Designing a minibinder for an AP complex mu/sigma subunit domain

The target is an AP complex mu/sigma subunit domain-containing protein from leotiomyceta.

Target sequence: MLSGMLIFNQKGENLIFRAFRSDCRPRLADIFRIQVISNPQVRSPILTLGSTTFSHVKHENIYLVAVTKSNANAALVFEFLYRLVMLGKSYFGKLDEEAVKNNFVLIYELLDGKR

Starting binder: SEEEEEEREELIEDLKEDARRFIESMEEVKKYIEENGEEIDEELIKLARKANRNFLLFLISKVVLYFFN

The predicted pose of the binder on its target:
């Protein structure tokens, strides 16, 4: 079971914090920012700290991060992340920080529908 | 199992709530445009960002339910 889903920009600003379980606490965003984003020596897409695992994909200028607590299937977790990237690209054209923060596609669809 | 069924039901409720929040935020945008015209100002941008964020959260919940049901 996925404990949470996080999205960060390249500077480590948390753009999305979605907890699915209560063990996905807000401090986990700070941990990922410091341990991975601010650490130039990190080369692995997987960070395990105690019982918590952070699995990430860096796509364009954002990090997409899945938080798990159990022996989650690593292949399934990365397939989930890549599917989310593919779906985001299909919906926004380009899945990047601008799309996450400021994409106005929905507003333009509403304005077009008024016409 | 009973535990797995409870987790699935919680995910379904999360998805329903995310959809509700998205719909509500889109109605806020629509109402603002109806009351204030189509000029893009700071308040419309704020409402649009909220709706966009809610859409992304709804999308995430859909994909989670598909993969982790």
């Amino acid at each position: 079971m996925l404990s949470g889903m996080l999205i960060f920009n390249q500077k480590g600003e948390n753009l999305i914090f979605r907890a699915f379980r209560s063990d996905c606490r807000p401090r986990l965003a700070d941990i990922f920012r410091i341990q991975v984003i601010s650490n130039p020596q990190v080369r692995s897409p997987i960070l395990t700290l105690g019982s918590t695992t952070f699995s990430h994909v860096k796509h364009e200028n954002i990090y997409l991060v899945a938080v798990t607590k159990s022996n989650a299937n690593a292949a399934l977790v990365f397939e989930f992340l890549y599917r989310l990237v593919m779906l985001g690209k299909s919906y926004f054209g380009k899945l990047d920080e601008e799309a996450v923060k400021n994409n106005f596609v929905l507003i333009y669809e509403l304005l077009d529908g008024k016409r | 199992s009973e535990e797995e069924e409870e987790e699935r039901e919680e995910l379904i409720e999360d998805l329903k709530e995310d959809a509700r929040r998205f719909i509500e935020s889109m109605e806020e945008v629509k109402k603002y445009i109806e009351e204030n015209g189509e000029e893009i100002d700071e308040e419309l941008i704020k409402l649009a960002r909220k709706a966009n964020r809610n859409f992304l959260l709804f999308l995430i919940s859909k994909v989670v339910l598909y993969f982790f049901n």

Every structure here, and every rise, fall or lack of change in binding, is computed rather than measured.

The starting binder is the first template, the best design so far. Its F55, on the second helix, rests against the target's Y91, F92 and L106. Would the F55K variant bind better or worse? Far worse, by prediction, and no reliable binding arrangement emerges. Lysine probably suits this hydrophobic patch poorly, since burying a charge is costly.

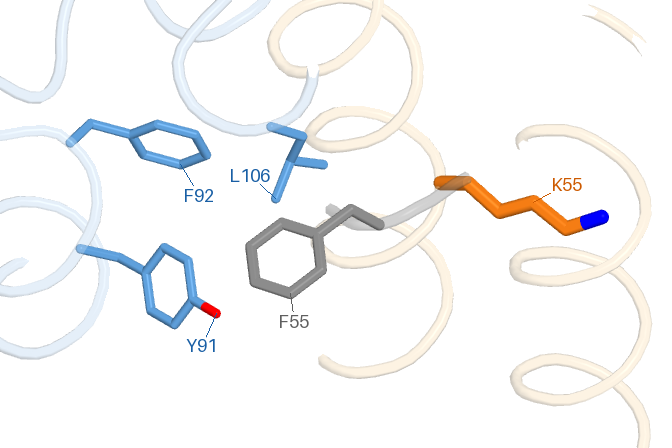
F55K, overlaid on the template's pose, near target Y91, F92 and L106, with the old side chain gray, the new one orange and target residues blue. These views use one predicted model apiece and draw its polar contacts as dashes; some don't hold up in repeat predictions, and the text doesn't count them.

Binder V29 grazes target I107 and L110, S61 hydrogen-bonds to target R18, and V64 meets target L2, F20 and F80. Is V29D/S61T/V64T predicted to bind worse than the template? Yes, much worse, with no dependable pose. V29D and V64T both bring polar groups to nonpolar surfaces, a plausible cause, though no mutation is tested alone.

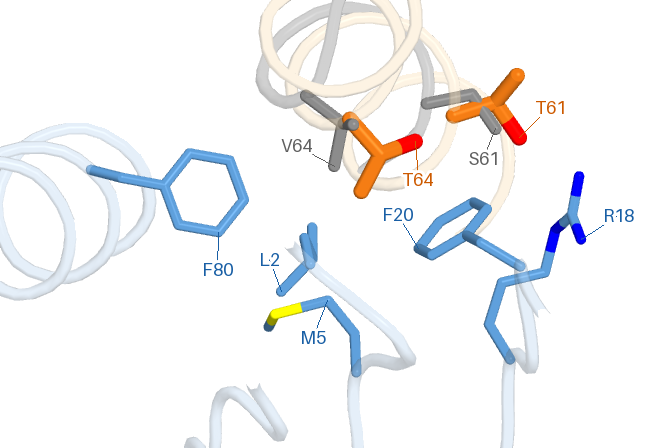
V64T and S61T near target L2, M5, R18, F20 and F80.

Near the end of the binder's second helix, F67 lies against target L76, E79, F80 and R83. Is predicted binding up, down or flat after F67I? Up, by a large margin, and this variant becomes the template. Isoleucine keeps those partners except R83, which binder V63 now touches, while binder E38 gains a salt bridge to target R115. A smaller aliphatic side chain may let the two proteins' helices settle together more comfortably.

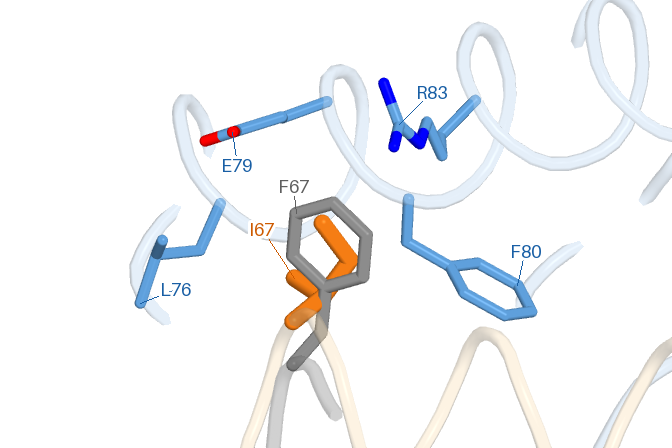
F67I beside target L76, E79, F80 and R83.

Binder M26, on the first helix, touches target I107, L110 and L111. On the second, L56 meets target I16 and V100, and V64 meets target F20 and F80. Is M26L/L56I/V64A a variant one would regret ordering? No, predicted binding improves, and all three mutations enter the template. L26 keeps L111, A64 keeps F80, and I56 exchanges V100 for F92. Contacts thin out overall, so a better hydrophobic fit may be responsible, but no single mutation can be credited.

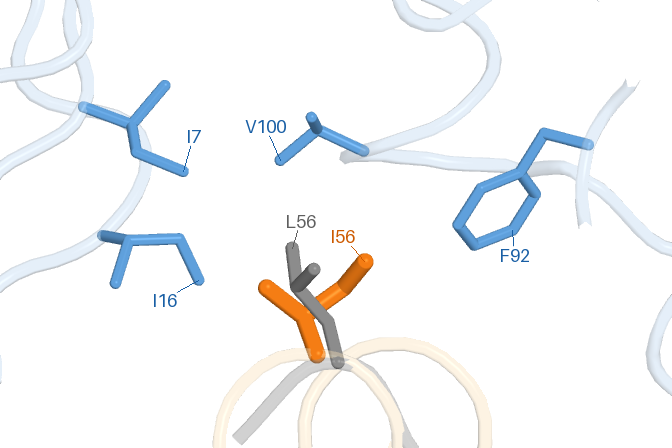
L56I among target I7, I16, F92 and V100.

K30, on the binder's first helix, leans on target L111. Could K30R give a tighter hold? No, the modelled hold stays similar, and the template is unchanged. Arginine only brushes target L110. Exchanging one long, positive side chain for another seems to matter little here.

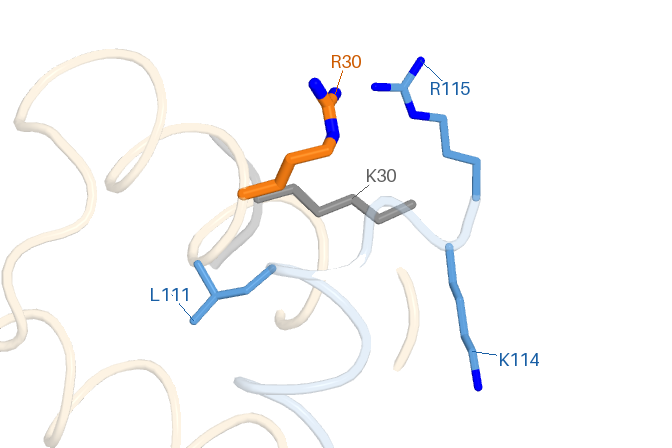
K30R near target L111, K114 and R115.

Binder E10 forms a salt bridge with target R21, K30 touches target L111, and I67 sits against target L76, E79 and F80. How does E10L/K30R/I67V look for binding? Unremarkable, with predicted binding about level, so the template stays. L10 finds no lasting partner, R30 and V67 keep the old contacts, and binder Y66 reaches target R83. The salt bridge may be dispensable, or its loss may be offset.

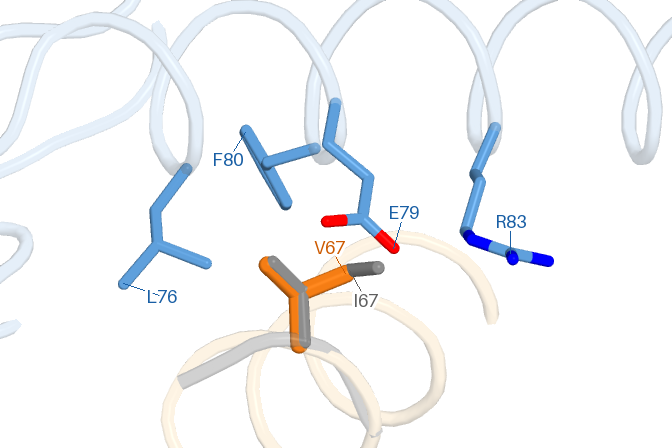
I67V beside target L76, E79, F80 and R83.

Binder E7 touches target M1 and pairs with target R21, I33 skims target Y108, and I56 nestles against target I16 and F92. Would E7M/I33Y/I56Y bind better or worse than the template? Far worse, the prediction says. M7 loses the salt bridge, and Y33 touches target L111. Y56 leaves I16 for target L95, A99 and V100, keeping F92 and hydrogen-bonding to the A99 backbone. Despite these new contacts, tyrosine may be too bulky for the site.

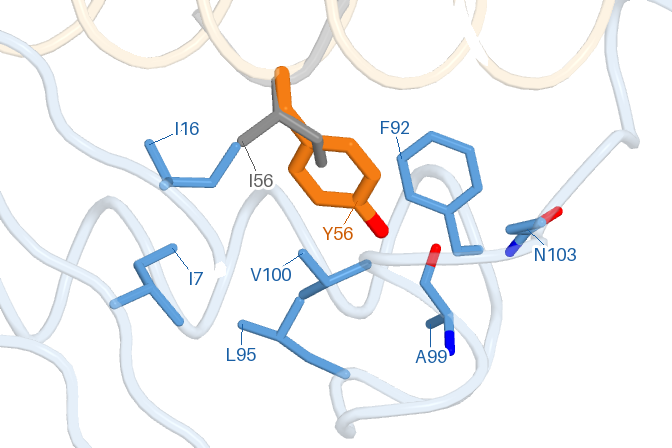
I56Y among target I7, I16, F92, L95, A99, V100 and N103.

Binder L26 rests on target L111, I56 on target I16 and F92, and I60 on target M5, F20 and L84. Is L26E/I56V/I60M expected to bind worse? Yes, by a wide margin. V56 keeps its partners, but E26 shifts to target L106, and M60 gives up F20 while spreading to target I7, I16 and R18. Binder D14 loses its salt bridge to R18. Either a charge beside leucines or the longer side chain at 60 could be disrupting the fit.

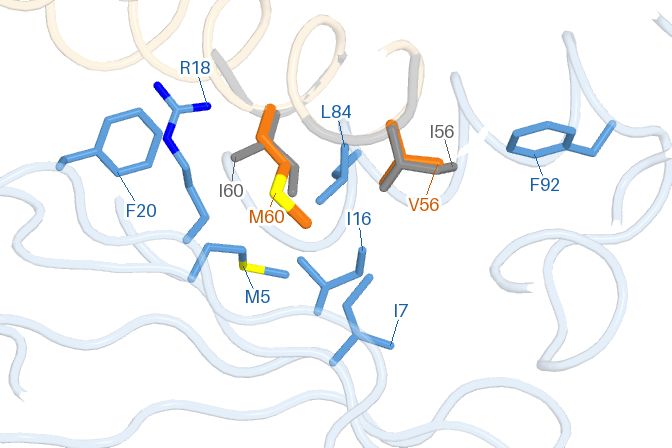
I60M and I56V among target M5, I7, I16, R18, F20, L84 and F92.

Along the binder's second helix, R49 hydrogen-bonds to target N102, F55 covers target Y91, F92 and L106, and F68 meets target L2, L76, V77 and F80. Does computed binding go up, down or stay flat after R49G/F55D/F68Y? Sharply down, and the binder cannot be placed with confidence. A charge at 55 is a likely culprit, given F55K, although glycine may also weaken the helix and tyrosine brings a hydroxyl to a nonpolar site.

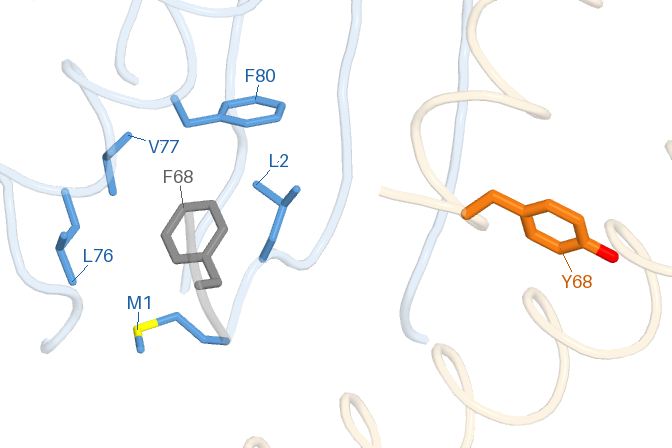
F68Y, overlaid on the template's pose, near target M1, L2, L76, V77 and F80.

I40, in the loop between the binder's helices, grazes target Y108. Binder L57 lies on the target's strand residues I16 and R18, and I67 on target L76, E79 and F80. Would ordering I40L/L57N/I67V be cause for regret? No, binding is predicted to improve, and this becomes the template. L40 and V67 keep the old contacts, while N57 retains only R18. Binder R49, S61 and Y66 gain contacts with target F104, F20 and R83, respectively, though S61 loses its hydrogen bond to R18. Polar asparagine may suit an arginine neighbor, but its effect is not isolated.

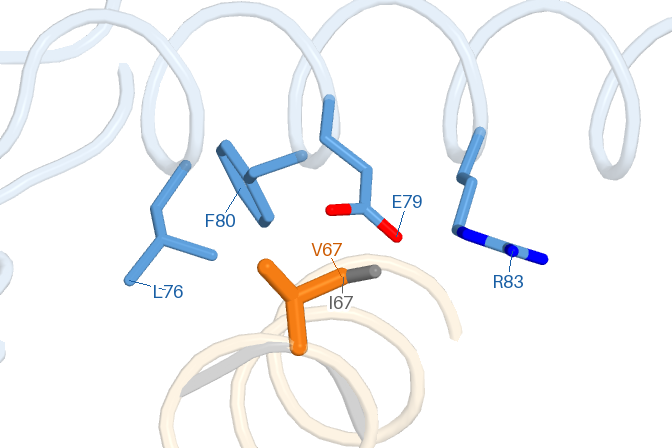
I67V against target L76, E79, F80 and R83.

Binder L26 now touches target I107, L110 and L111, N52 hydrogen-bonds to the backbone of target A99 and V100, and F68 sits against target L2, L76, V77 and F80. Could L26V/N52T/F68M tighten the hold? No, the predicted hold is far looser. V26 reaches only L111, and M68 has no stable contact. T52 touches target V100 and K101, but its hydrogen bonding moves to the target's N103 backbone. Lost hydrophobic packing at 26 and 68 probably contributes.

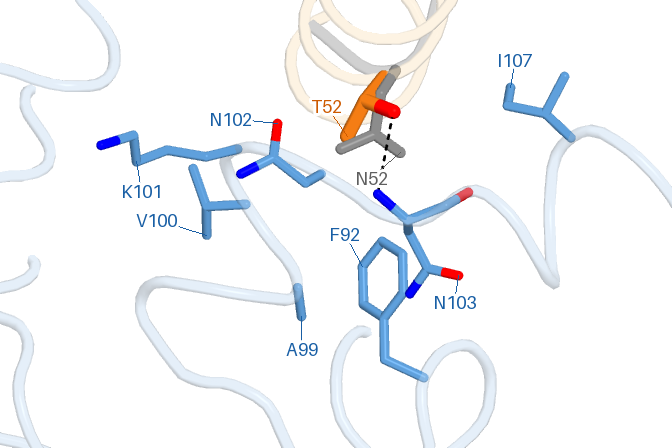
N52T near target F92, A99, V100, K101, N102, N103 and I107.

Binder I56 contacts target I16 and F92, N57 contacts target R18, and K62 just reaches target Y91. How does I56K/N57Y/K62M look for binding? Poor, with a large predicted decline. K56 loses F92 and hydrogen-bonds to the backbone of target V100 and N102, Y57 adds a hydrogen bond to the target's F17 backbone, and M62 has no steady partner. The new bonds probably cannot repay the cost of a charge in the hydrophobic site at 56.

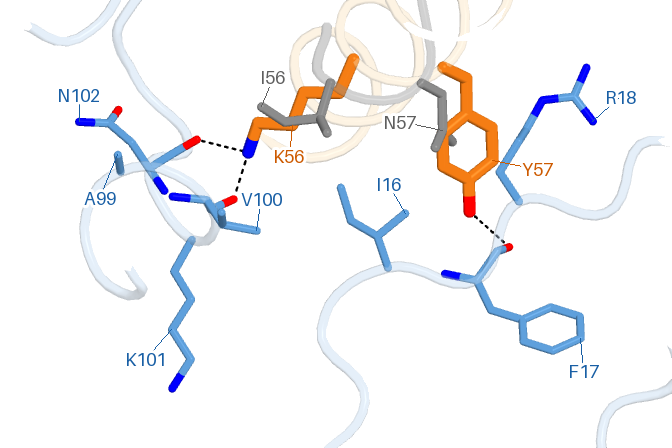
I56K and N57Y near target I16, F17, R18, A99, V100, K101 and N102.

In the current template, binder F55 still lies against target Y91, F92 and L106. Would F55K bind better or worse in this setting? Worse, by prediction, though less drastically than in the starting binder. Lysine retains only Y91, and binder L26 slips from target I107 and L111 onto L106. A flexible, charged chain apparently cannot replace the ring's broad nonpolar surface.

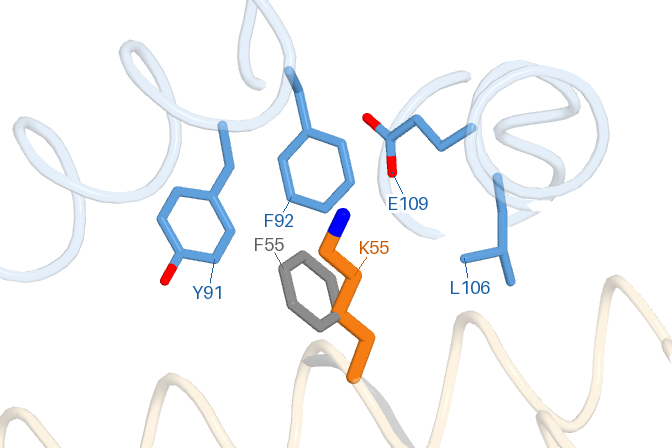
F55K near target Y91, F92, L106 and E109.

Binder E10 now only brushes target R21, the loop residue E38 skims target Y108, and the terminal N69 has no regular partner. Is E10L/E38G/N69S predicted to bind worse? No, it does better and becomes the template. L10 settles against R21, perhaps along the arginine's nonpolar stem, while G38 and S69 make no steady contact. The contacts explain little, especially as E10L also appeared in an earlier variant that changed nothing overall.

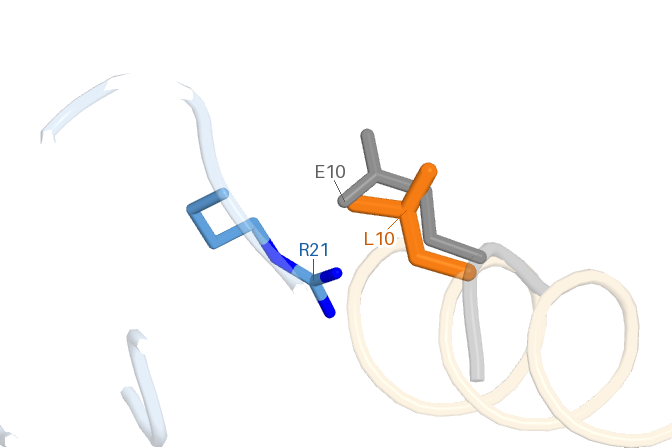
E10L beside target R21.

Binder R49 hydrogen-bonds to target N102 and leans on target F104, I60 sits among target M5, F20, F80 and L84, and S61 touches target F20. Is modelled binding up, down or flat after R49W/I60T/S61A? Far down, with no trustworthy pose. Threonine puts a hydroxyl into a hydrophobic cluster, and tryptophan is unlikely to reproduce arginine's hydrogen bond. Either could contribute.

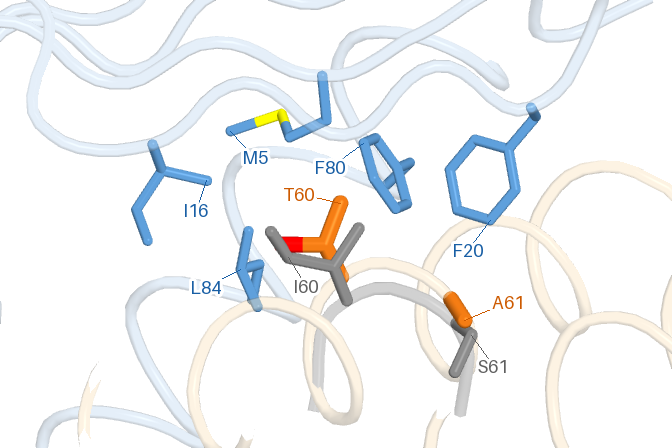
I60T and S61A, overlaid on the template's pose, near target M5, I16, F20, F80 and L84.

Binder L26 touches target I107 and L111, N57 touches target R18, and V67 meets target L76, E79 and F80. Is L26M/N57L/V67F, which restores the starting residues, an order one would regret? Probably, since predicted binding worsens. M26 trades L111 for target L110, L57 regains target I16, and F67 regains target R83, which binder Y66 loses. The earlier F67I result suggests that the ring is at least partly responsible.

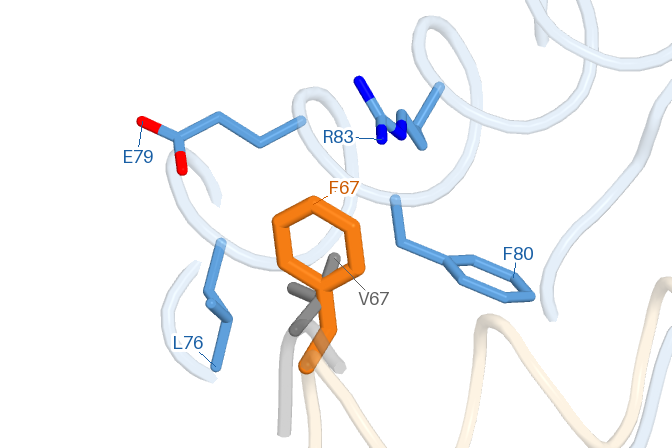
V67F beside target L76, E79, F80 and R83.

The best design overall is the E10L/E38G/N69S variant, which also carries M26L, I40L, L56I, L57N, V64A and F67V relative to the start. It is predicted to bind far better than the starting binder, with a confidently modelled interface.

Final binder: SEEEEEERELLIEDLKEDARRFIESLEEVKKYIEENGGELDEELIKLARKANRNFINFLISKVALYVFS

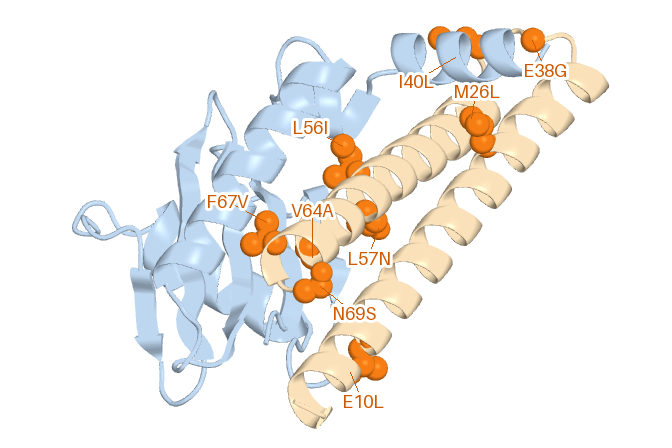
The final complex, with the target pale blue, the binder pale orange and side chains that differ from the start as orange spheres.

The predictions favor a binder whose second helix lays well-fitted hydrophobic side chains along the target. The clearest evidence, from single mutations, supports phenylalanine at binder position 55, against target Y91, F92 and L106, and a compact aliphatic residue at 67, against target L76, E79 and F80. Isoleucine works at 67, and valine appears to serve too.

Combined mutations point less firmly to isoleucine at binder positions 56 and 60, alanine at 64, phenylalanine at 68 and leucine at 26, the last facing target I107 and L111. The favored design also keeps polar partners, with binder R49 and N52 hydrogen-bonding to the target's A99 to N102 stretch, N57 beside target R18, and D14 and D18 pairing with target R21 and R18, respectively. The predictions argue against charged or polar groups at the hydrophobic positions, aromatic bulk at 67 and probably 56, and assuming that extra contacts mean a better fit.